# Side-chain swaps in a minibinder against a DUF3168 protein

The target was a DUF3168 domain-containing protein from Bacillales, and the sequence used may cover just one domain of it.

Target sequence: MRTALFELQKALFQRLSNDAALSSKVGNRIYDAVPENTPFPYLSIGEPTMRVFDTKSSFGENIVLSIHCWSAYQGKKEAFEILNLILESLSGPPLQIGGGFKLQDFRREQMNVIIDIDGKTKHGILELRFYINN

Starting binder, 63 residues: NEEELAELERLKGLVIYYKKRQKRLSGEAYRTGDPEIRRQSYRAMRKYISYLFQWSRLKKRLQ

Co-folded model of the target and the binder:
Amino acid sequence: MRTALFELQKALFQRLSNDAALSSKVGNRIYDAVPENTPFPYLSIGEPTMRVFDTKSSFGENIVLSIHCWSAYQGKKEAFEILNLILESLSGPPLQIGGGFKLQDFRREQMNVIIDIDGKTKHGILELRFYINN
Amino acid sequence: NEEELAELERLKGLVIYYKKRQKRLSGEAYRTGDPEIRRQSYRAMRKYISYLFQWSRLKKRLQ
């Protein structure tokens, strides 16, 4: 049973952690599990899941994964800026996914910034779909 | 109406509950490195997001 779920998450973490423009906004605060009392802004990389495993020839994986941003900026501007920096970072050279997997393409499924329950925190959500061959 | 206002309060309670839960689990997963705790934090995150969107939509409709 061979899947790229974990290797994709690792590759994303490495690309984003090494991006200078993104680091200027979030520092090193990129996590798959977020420490308590982490200052804003920060990112977390969600669990990848396989959604539609189509298709007729069944040669690859479609993996969906969300990247979350939290910001205390007054307004949605900072969160949207950070989400755009993530997209710019991923639009460079194809991610090098370990384990012999090859990224063919990715697409933005959704991009939202919502005001959290406290009326002050901005929660940015970037949902991505990755097409991966073995 | 009052039924919709009561639903808004119920959703708010669920958002607060799952937000706190995912934050606690995420911090514990960070400290321990335990993959089972990390999976629990991801599940709590999905619940929090789902209820947050539901709450936000209802709140906008009642404005």
């Amino acid at each position: 049973m061979r899947t790229a779920l974990f290797e994709l998450q690792k590759a994303l973490f490495q690309r984003l952690s090494n991006d200078a423009a993104l680091s200027s906004k979030v520092g090193n605060r990129i996590y798959d599990a977020v420490p308590e009392n982490t200052p804003f802004p920060y990112l977390s990389i969600g669990e990848p899941t396989m959604r539609v495993f189509d298709t007729k020839s069944s040669f690859g994986e479609n993996i969906v994964l969300s990247i979350h941003c939290w910001s205390a900026y007054q307004g949605k501007k900072e969160a949207f800026e950070i989400l755009n920096l993530i997209l710019e970072s991923l639009s460079g050279p194809p991610l090098q996914i370990g384990g012999g997997f090859k990224l063919q393409d990715f697409r933005r499924e959704q991009m939202n910034v919502i005001i959290d329950i406290d009326g002050k925190t901005k929660h940015g959500i970037l949902e991505l779909r990755f097409y991966i061959n073995n | 109406n009052e039924e919709e206002l009561a639903e808004l309060e119920r959703l708010k309670g669920l958002v607060i509950y799952y937000k706190k839960r995912q934050k606690r689990l995420s911090g514990e997963a960070y400290r321990t490195g335990d993959p089972e705790i990390r999976r629990q934090s991801y599940r709590a995150m999905r619940k929090y997001i789902s209820y947050l969107f539901q709450w936000s939509r209802l709140k906008k409709r009642l404005q």

The binder's two helices lay across target strands bearing His68, Trp70, Ile114 and Ile125. Neighboring target loops supplied the Asp32 to Glu36 stretch, Glu47, Asp116 and Ile117.

All structures and binding outcomes here came from computation, and none was measured. Each variant was built on the best design so far, called the working design, and compared with it.

## Leu52Tyr

Leu52Tyr, in the binder's second helix, was predicted to strengthen binding. Leucine had rested against the target's Ile114 and Asp116. Tyrosine contacted the target's Ile114 and Ile115 and hydrogen-bonded to the Ile115 backbone. A ring with a polar tip plausibly suited a strand offering both greasy side chains and exposed backbone. This variant became the working design.

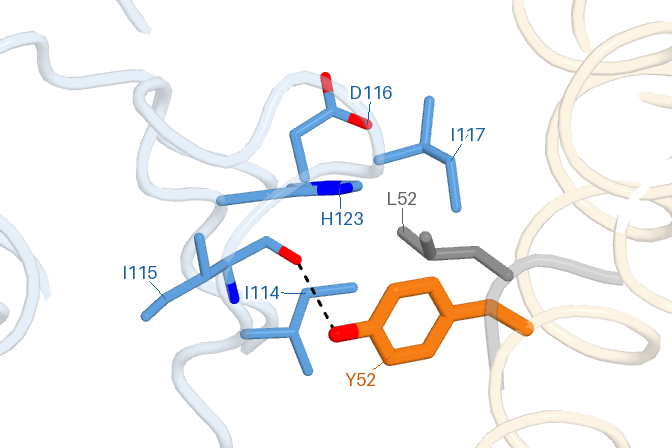
Leu52Tyr near target Ile114, Ile115 and Asp116, with the old side chain gray, the new one orange and target residues blue. Dashes in these pictures mark polar contacts in a single prediction; the text follows the consensus of the predictions, so the two can differ.

## Lys19Glu + Phe53Tyr

This pair was expected to reduce affinity sharply and was discarded. Lys19, in the first helix, had touched the target's Trp70 and formed a salt bridge with its Asp116, while Phe53, in the second, had met target Ile114. The variant could not be placed reliably on the target. Repulsion between glutamate and Asp116 was a reasonable suspect, but the swaps were not separated.

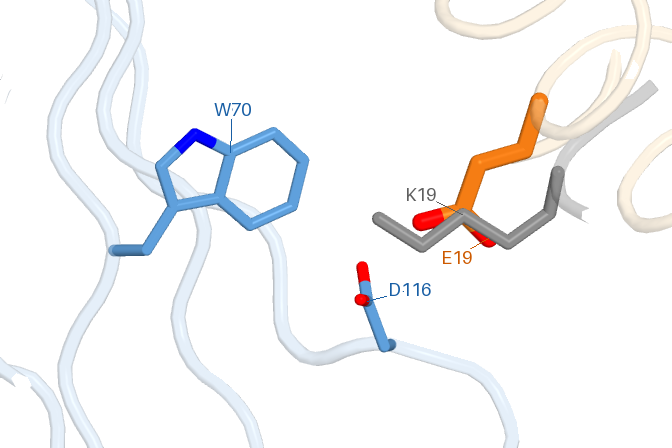
Lys19Glu with target Trp70 and Asp116.

## Gly27Arg

Gly27Arg was inferior by the score, so glycine stayed. This first-helix position had only grazed the target's Val34 and Glu36. Arginine reached Glu36, while the binder's Arg31 lost its salt bridge to that residue. The arginines may have competed for the same partner, but the contacts did not establish why the variant suffered.

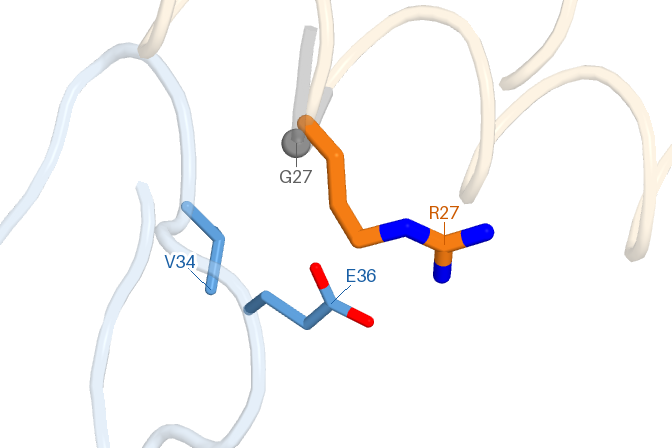
Gly27Arg with target Val34 and Glu36.

## Tyr42Trp

Tyr42Trp was expected to enhance affinity. The second-helix tyrosine had hydrogen-bonded to the backbone of target Asp32 and lain over target Gly46 and Glu47. Tryptophan kept all of this and extended to the target's Ser44, Ile45 and His68. Glycine leaves room for a flat ring, and the larger indole probably covered that surface more fully while still donating a hydrogen bond. Trp42 joined the working design.

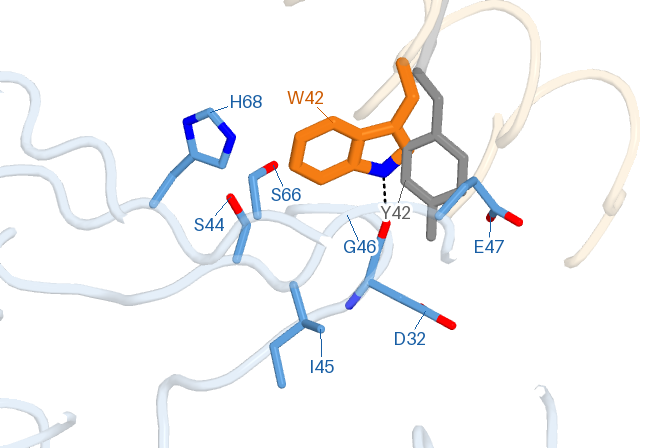
Tyr42Trp with target Asp32, Ser44 through Glu47, and His68.

## Lys19Arg

Lys19Arg left predicted binding essentially unchanged. Arginine preserved the salt bridge to target Asp116, and its close packing moved from that residue to target Trp70. Elsewhere, the binder's Arg38 paired with target Asp32, while its Trp42 lost touch with target Ser44. Either positive side chain apparently served here, and the swap was not adopted.

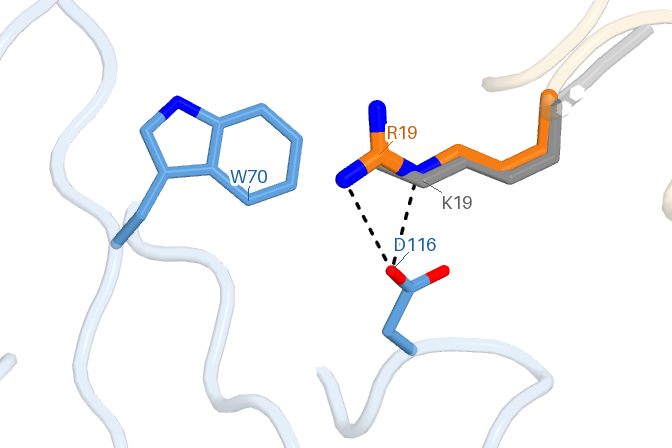
Lys19Arg with target Trp70 and Asp116.

## Gly27His + Trp42Ser

Together, these swaps scored about level with the working design and were not kept. His27 reached target Glu36, and the binder's Arg31 again lost its bridge there. Ser42 retained only target Glu47 from tryptophan's broad footprint, while binder Arg38 gained a bridge to target Asp32.

The contacts did not explain why losing the indole cost so little. Compensation was possible, but neither swap was tested alone.

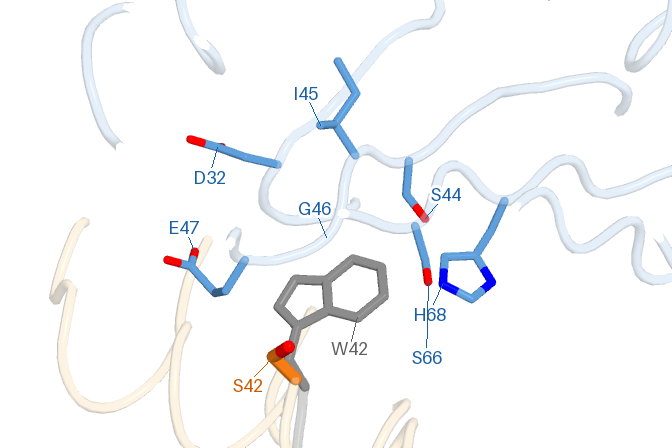
Trp42Ser with target Asp32, Ser44 through Glu47, and His68.

## Arg31Glu + Phe53Tyr

This combination made no clear difference to expected affinity and was set aside. Glu31 gave up the first helix's salt bridge to target Glu36 and found no lasting partner. Tyr53 stayed against target Ile114 and added a hydrogen bond to target Asn112, and binder Arg38 again bridged to target Asp32.

Gains and losses may have cancelled. Still, tolerance of Tyr53 here made Glu19 the likelier cause of the earlier pair's steep decline.

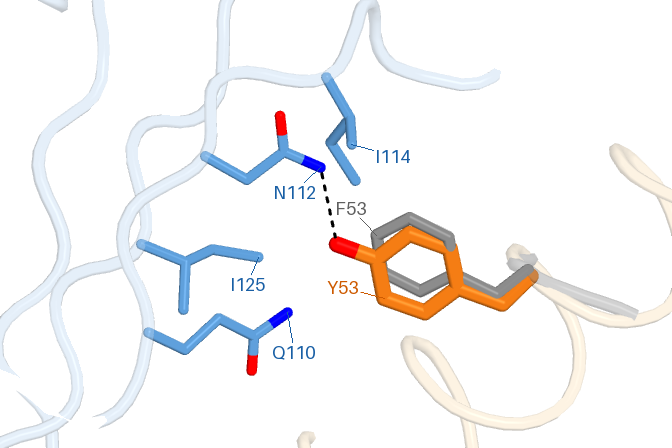
Phe53Tyr with target Gln110, Asn112, Ile114 and Ile125.

## Lys19Arg + Ser26Asn

These first-helix swaps were predicted to strengthen binding, and both entered the working design. Arg19 kept the salt bridge to target Asp116 and also lay against the target's Trp70 and Ile117. Asn26 preserved serine's hydrogen bond to the backbone of target Val34, and its larger side chain fitted against target Ala33 and Val34. Binder Arg38 gained the Asp32 bridge, while binder Tyr48 traded a hydrogen bond with target Asp116 for contact with target Ile114.

Lys19Arg alone had been neutral on the same background, so Asn26 appeared to matter. Whether it needed Arg19 alongside it remained unknown.

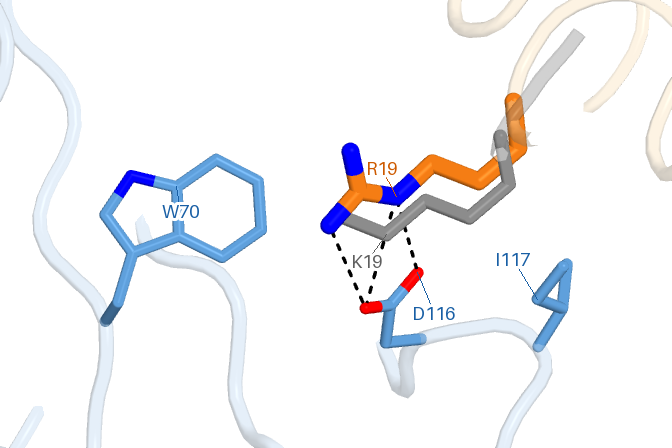
Lys19Arg with target Trp70, Asp116 and Ile117.

## Arg19Gln + Phe53Val

A large drop in affinity was expected for this pair, and it was dropped. Gln19 managed a hydrogen bond to target Asp116 but lost the salt bridge and the contacts with target Trp70 and Ile117. Val53 no longer reached the target's Asn112 or Ile114. Binder Trp42 also lost its backbone hydrogen bond to target Asp32. Removing the charge and removing the ring could each have hurt, and their shares could not be assigned.

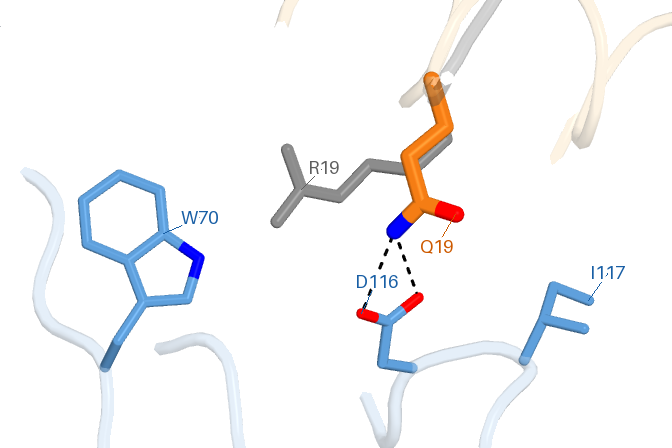
Arg19Gln with target Trp70, Asp116 and Ile117.

## Tyr48Lys

Tyr48Lys was predicted to weaken binding, so tyrosine remained at this second-helix position. Lysine exchanged the ring's contact with target Ile114 for a salt bridge to target Asp116. Meanwhile, the binder's Arg19 lost its snug fit against target Trp70 and Asp116, and its Met45 left target His68. A second positive charge near Asp116 may have unsettled Arg19, and the new bridge apparently did not repay the lost packing.

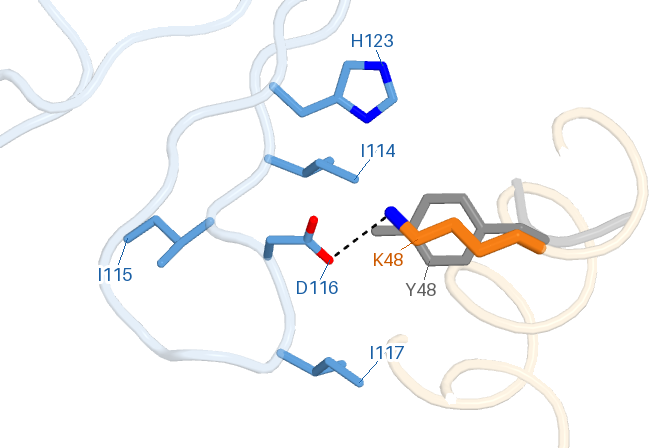
Tyr48Lys with target Ile114 through Ile117, and His123.

## Ile49Met

With Ile49Met, expected affinity held steady. Methionine kept this second-helix position's contact with target Ile125 and added target His68, while binder Phe53 also reached Ile125. The spot seemed to accept either hydrophobic shape, with no net reward for extra reach. The working design kept isoleucine.

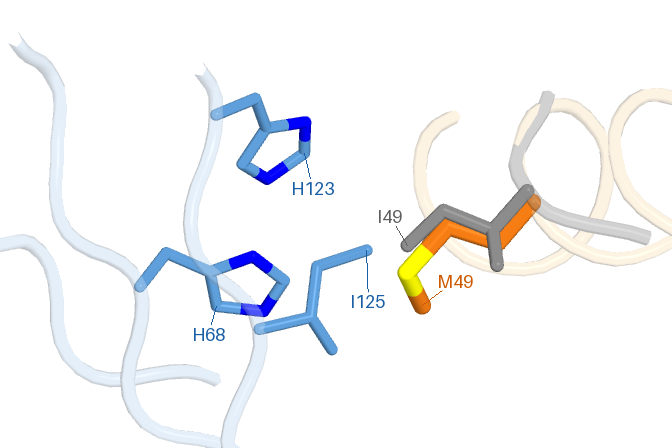
Ile49Met with target His68, His123 and Ile125.

## Tyr52Pro

Tyr52Pro was inferior by the score and was not retained. Tyrosine had been lying against target Ile114, which proline scarcely reached. The binder also shifted, with its Arg19 losing close contact with target Asp116 and Ile117 and its Asn26 leaving target Ala33. Proline lacks the backbone NH that a helix needs, so distortion may have compounded the loss of the ring.

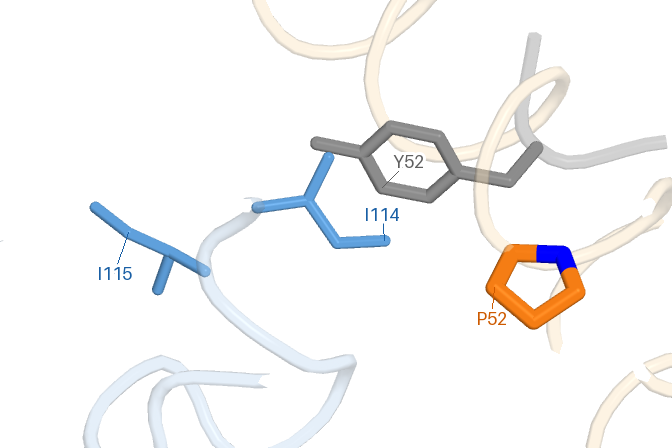
Tyr52Pro with target Ile114 and Ile115.

## Tyr30Phe

Predicted binding was much the same after Tyr30Phe. Both rings, projecting from the first helix, covered the target's Ala33, Val34 and Pro35. The hydroxyl therefore looked dispensable on this nonpolar stretch of loop, but with nothing gained, Tyr30 stayed.

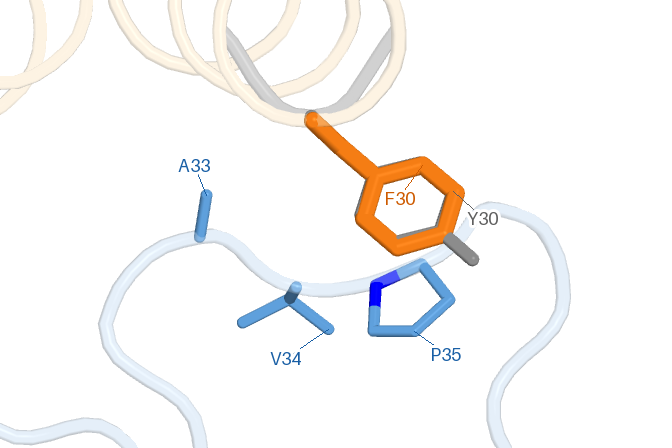
Tyr30Phe with target Ala33, Val34 and Pro35.

## Tyr52Val

Tyr52Val was expected to reduce affinity and was rejected. Valine still touched target Ile114, and binder Tyr48 regained its hydrogen bond to target Asp116, so the contacts alone did not account for the decline. Valine covers less surface and is a modest helix former. With leucine and proline also trailing tyrosine, the position seemed to favor a large ring.

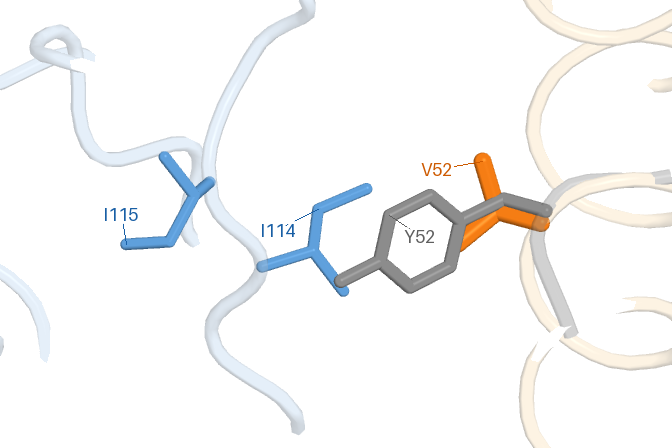
Tyr52Val with target Ile114 and Ile115.

## Arg46His

Arg46His had no appreciable effect on predicted binding. In the working design, this second-helix arginine only brushed target Glu47, and histidine made no persistent contact. Its salt bridge from the starting design had already faded, so there was probably little to lose. Arginine was retained.

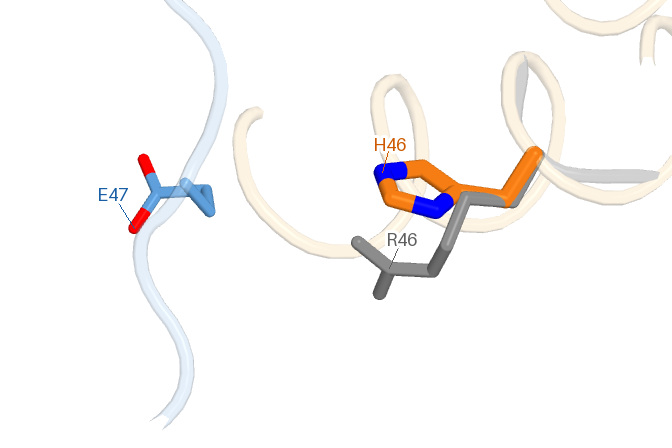
Arg46His with target Glu47.

## Gly27Phe

Gly27Phe scored on a par with the working design and was not carried forward. Glycine had no stable partner by this stage, whereas phenylalanine settled against the target's Pro35 and Glu36. The ring's accommodation suggested that bulk alone had not been arginine's problem here, though filling the space brought no benefit.

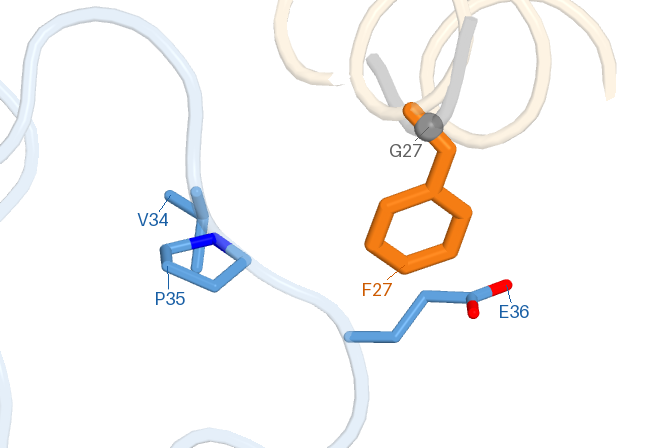
Gly27Phe with target Val34, Pro35 and Glu36.

## The final design

The best design overall carried Lys19Arg + Ser26Asn + Tyr42Trp + Leu52Tyr. It was far superior to the starting binder by the score, and its interface was modelled with confidence.

Final sequence: NEEELAELERLKGLVIYYRKRQKRLNGEAYRTGDPEIRRQSWRAMRKYISYYFQWSRLKKRLQ

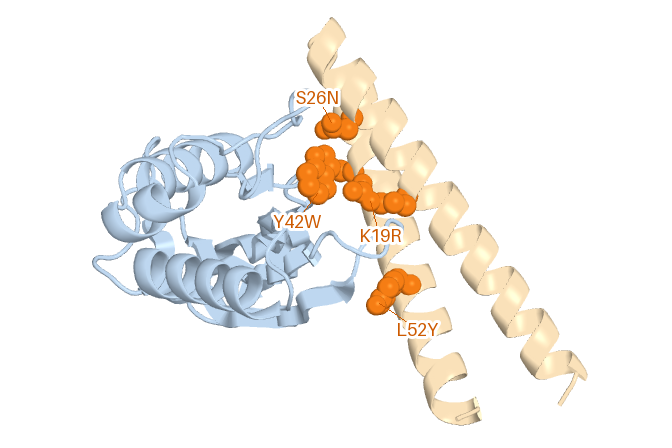
The whole final complex, with the target pale blue, the binder pale orange and side chains that differ from the start as orange spheres.

## What this target wants from a binder

The predictions favored aromatic coverage of the target's Ile114 by binder Tyr48, Tyr52 and Phe53. The evidence was clearest at 52, where the ring probably mattered more than its hydrogen bond, which did not persist in the final model. Binder Met45 and Ile49 continued the hydrophobic surface over target His68, Trp70, His123 and Ile125. Tryptophan was preferred to tyrosine at binder position 42, over target Ser44 to Glu47, although the neutral serine-containing pair left its necessity in doubt.

On the first helix, the predictions favored a long positive side chain at 19 facing target Asp116, best as arginine together with Asn26 on the target's Val34 backbone. Either tyrosine or phenylalanine served at binder position 30. Binder Arg31, Arg38 and Arg39 faced acidic target loops, though changes in their contacts did not reliably track the outcome.

The predictions argued against proline or valine at binder position 52, lysine at 48 and arginine at 27. The steepest predicted losses came when the positive charge at 19 was removed or reversed, each time alongside a swap at 53, so keeping both that charge and the ring at 53 was the safer choice.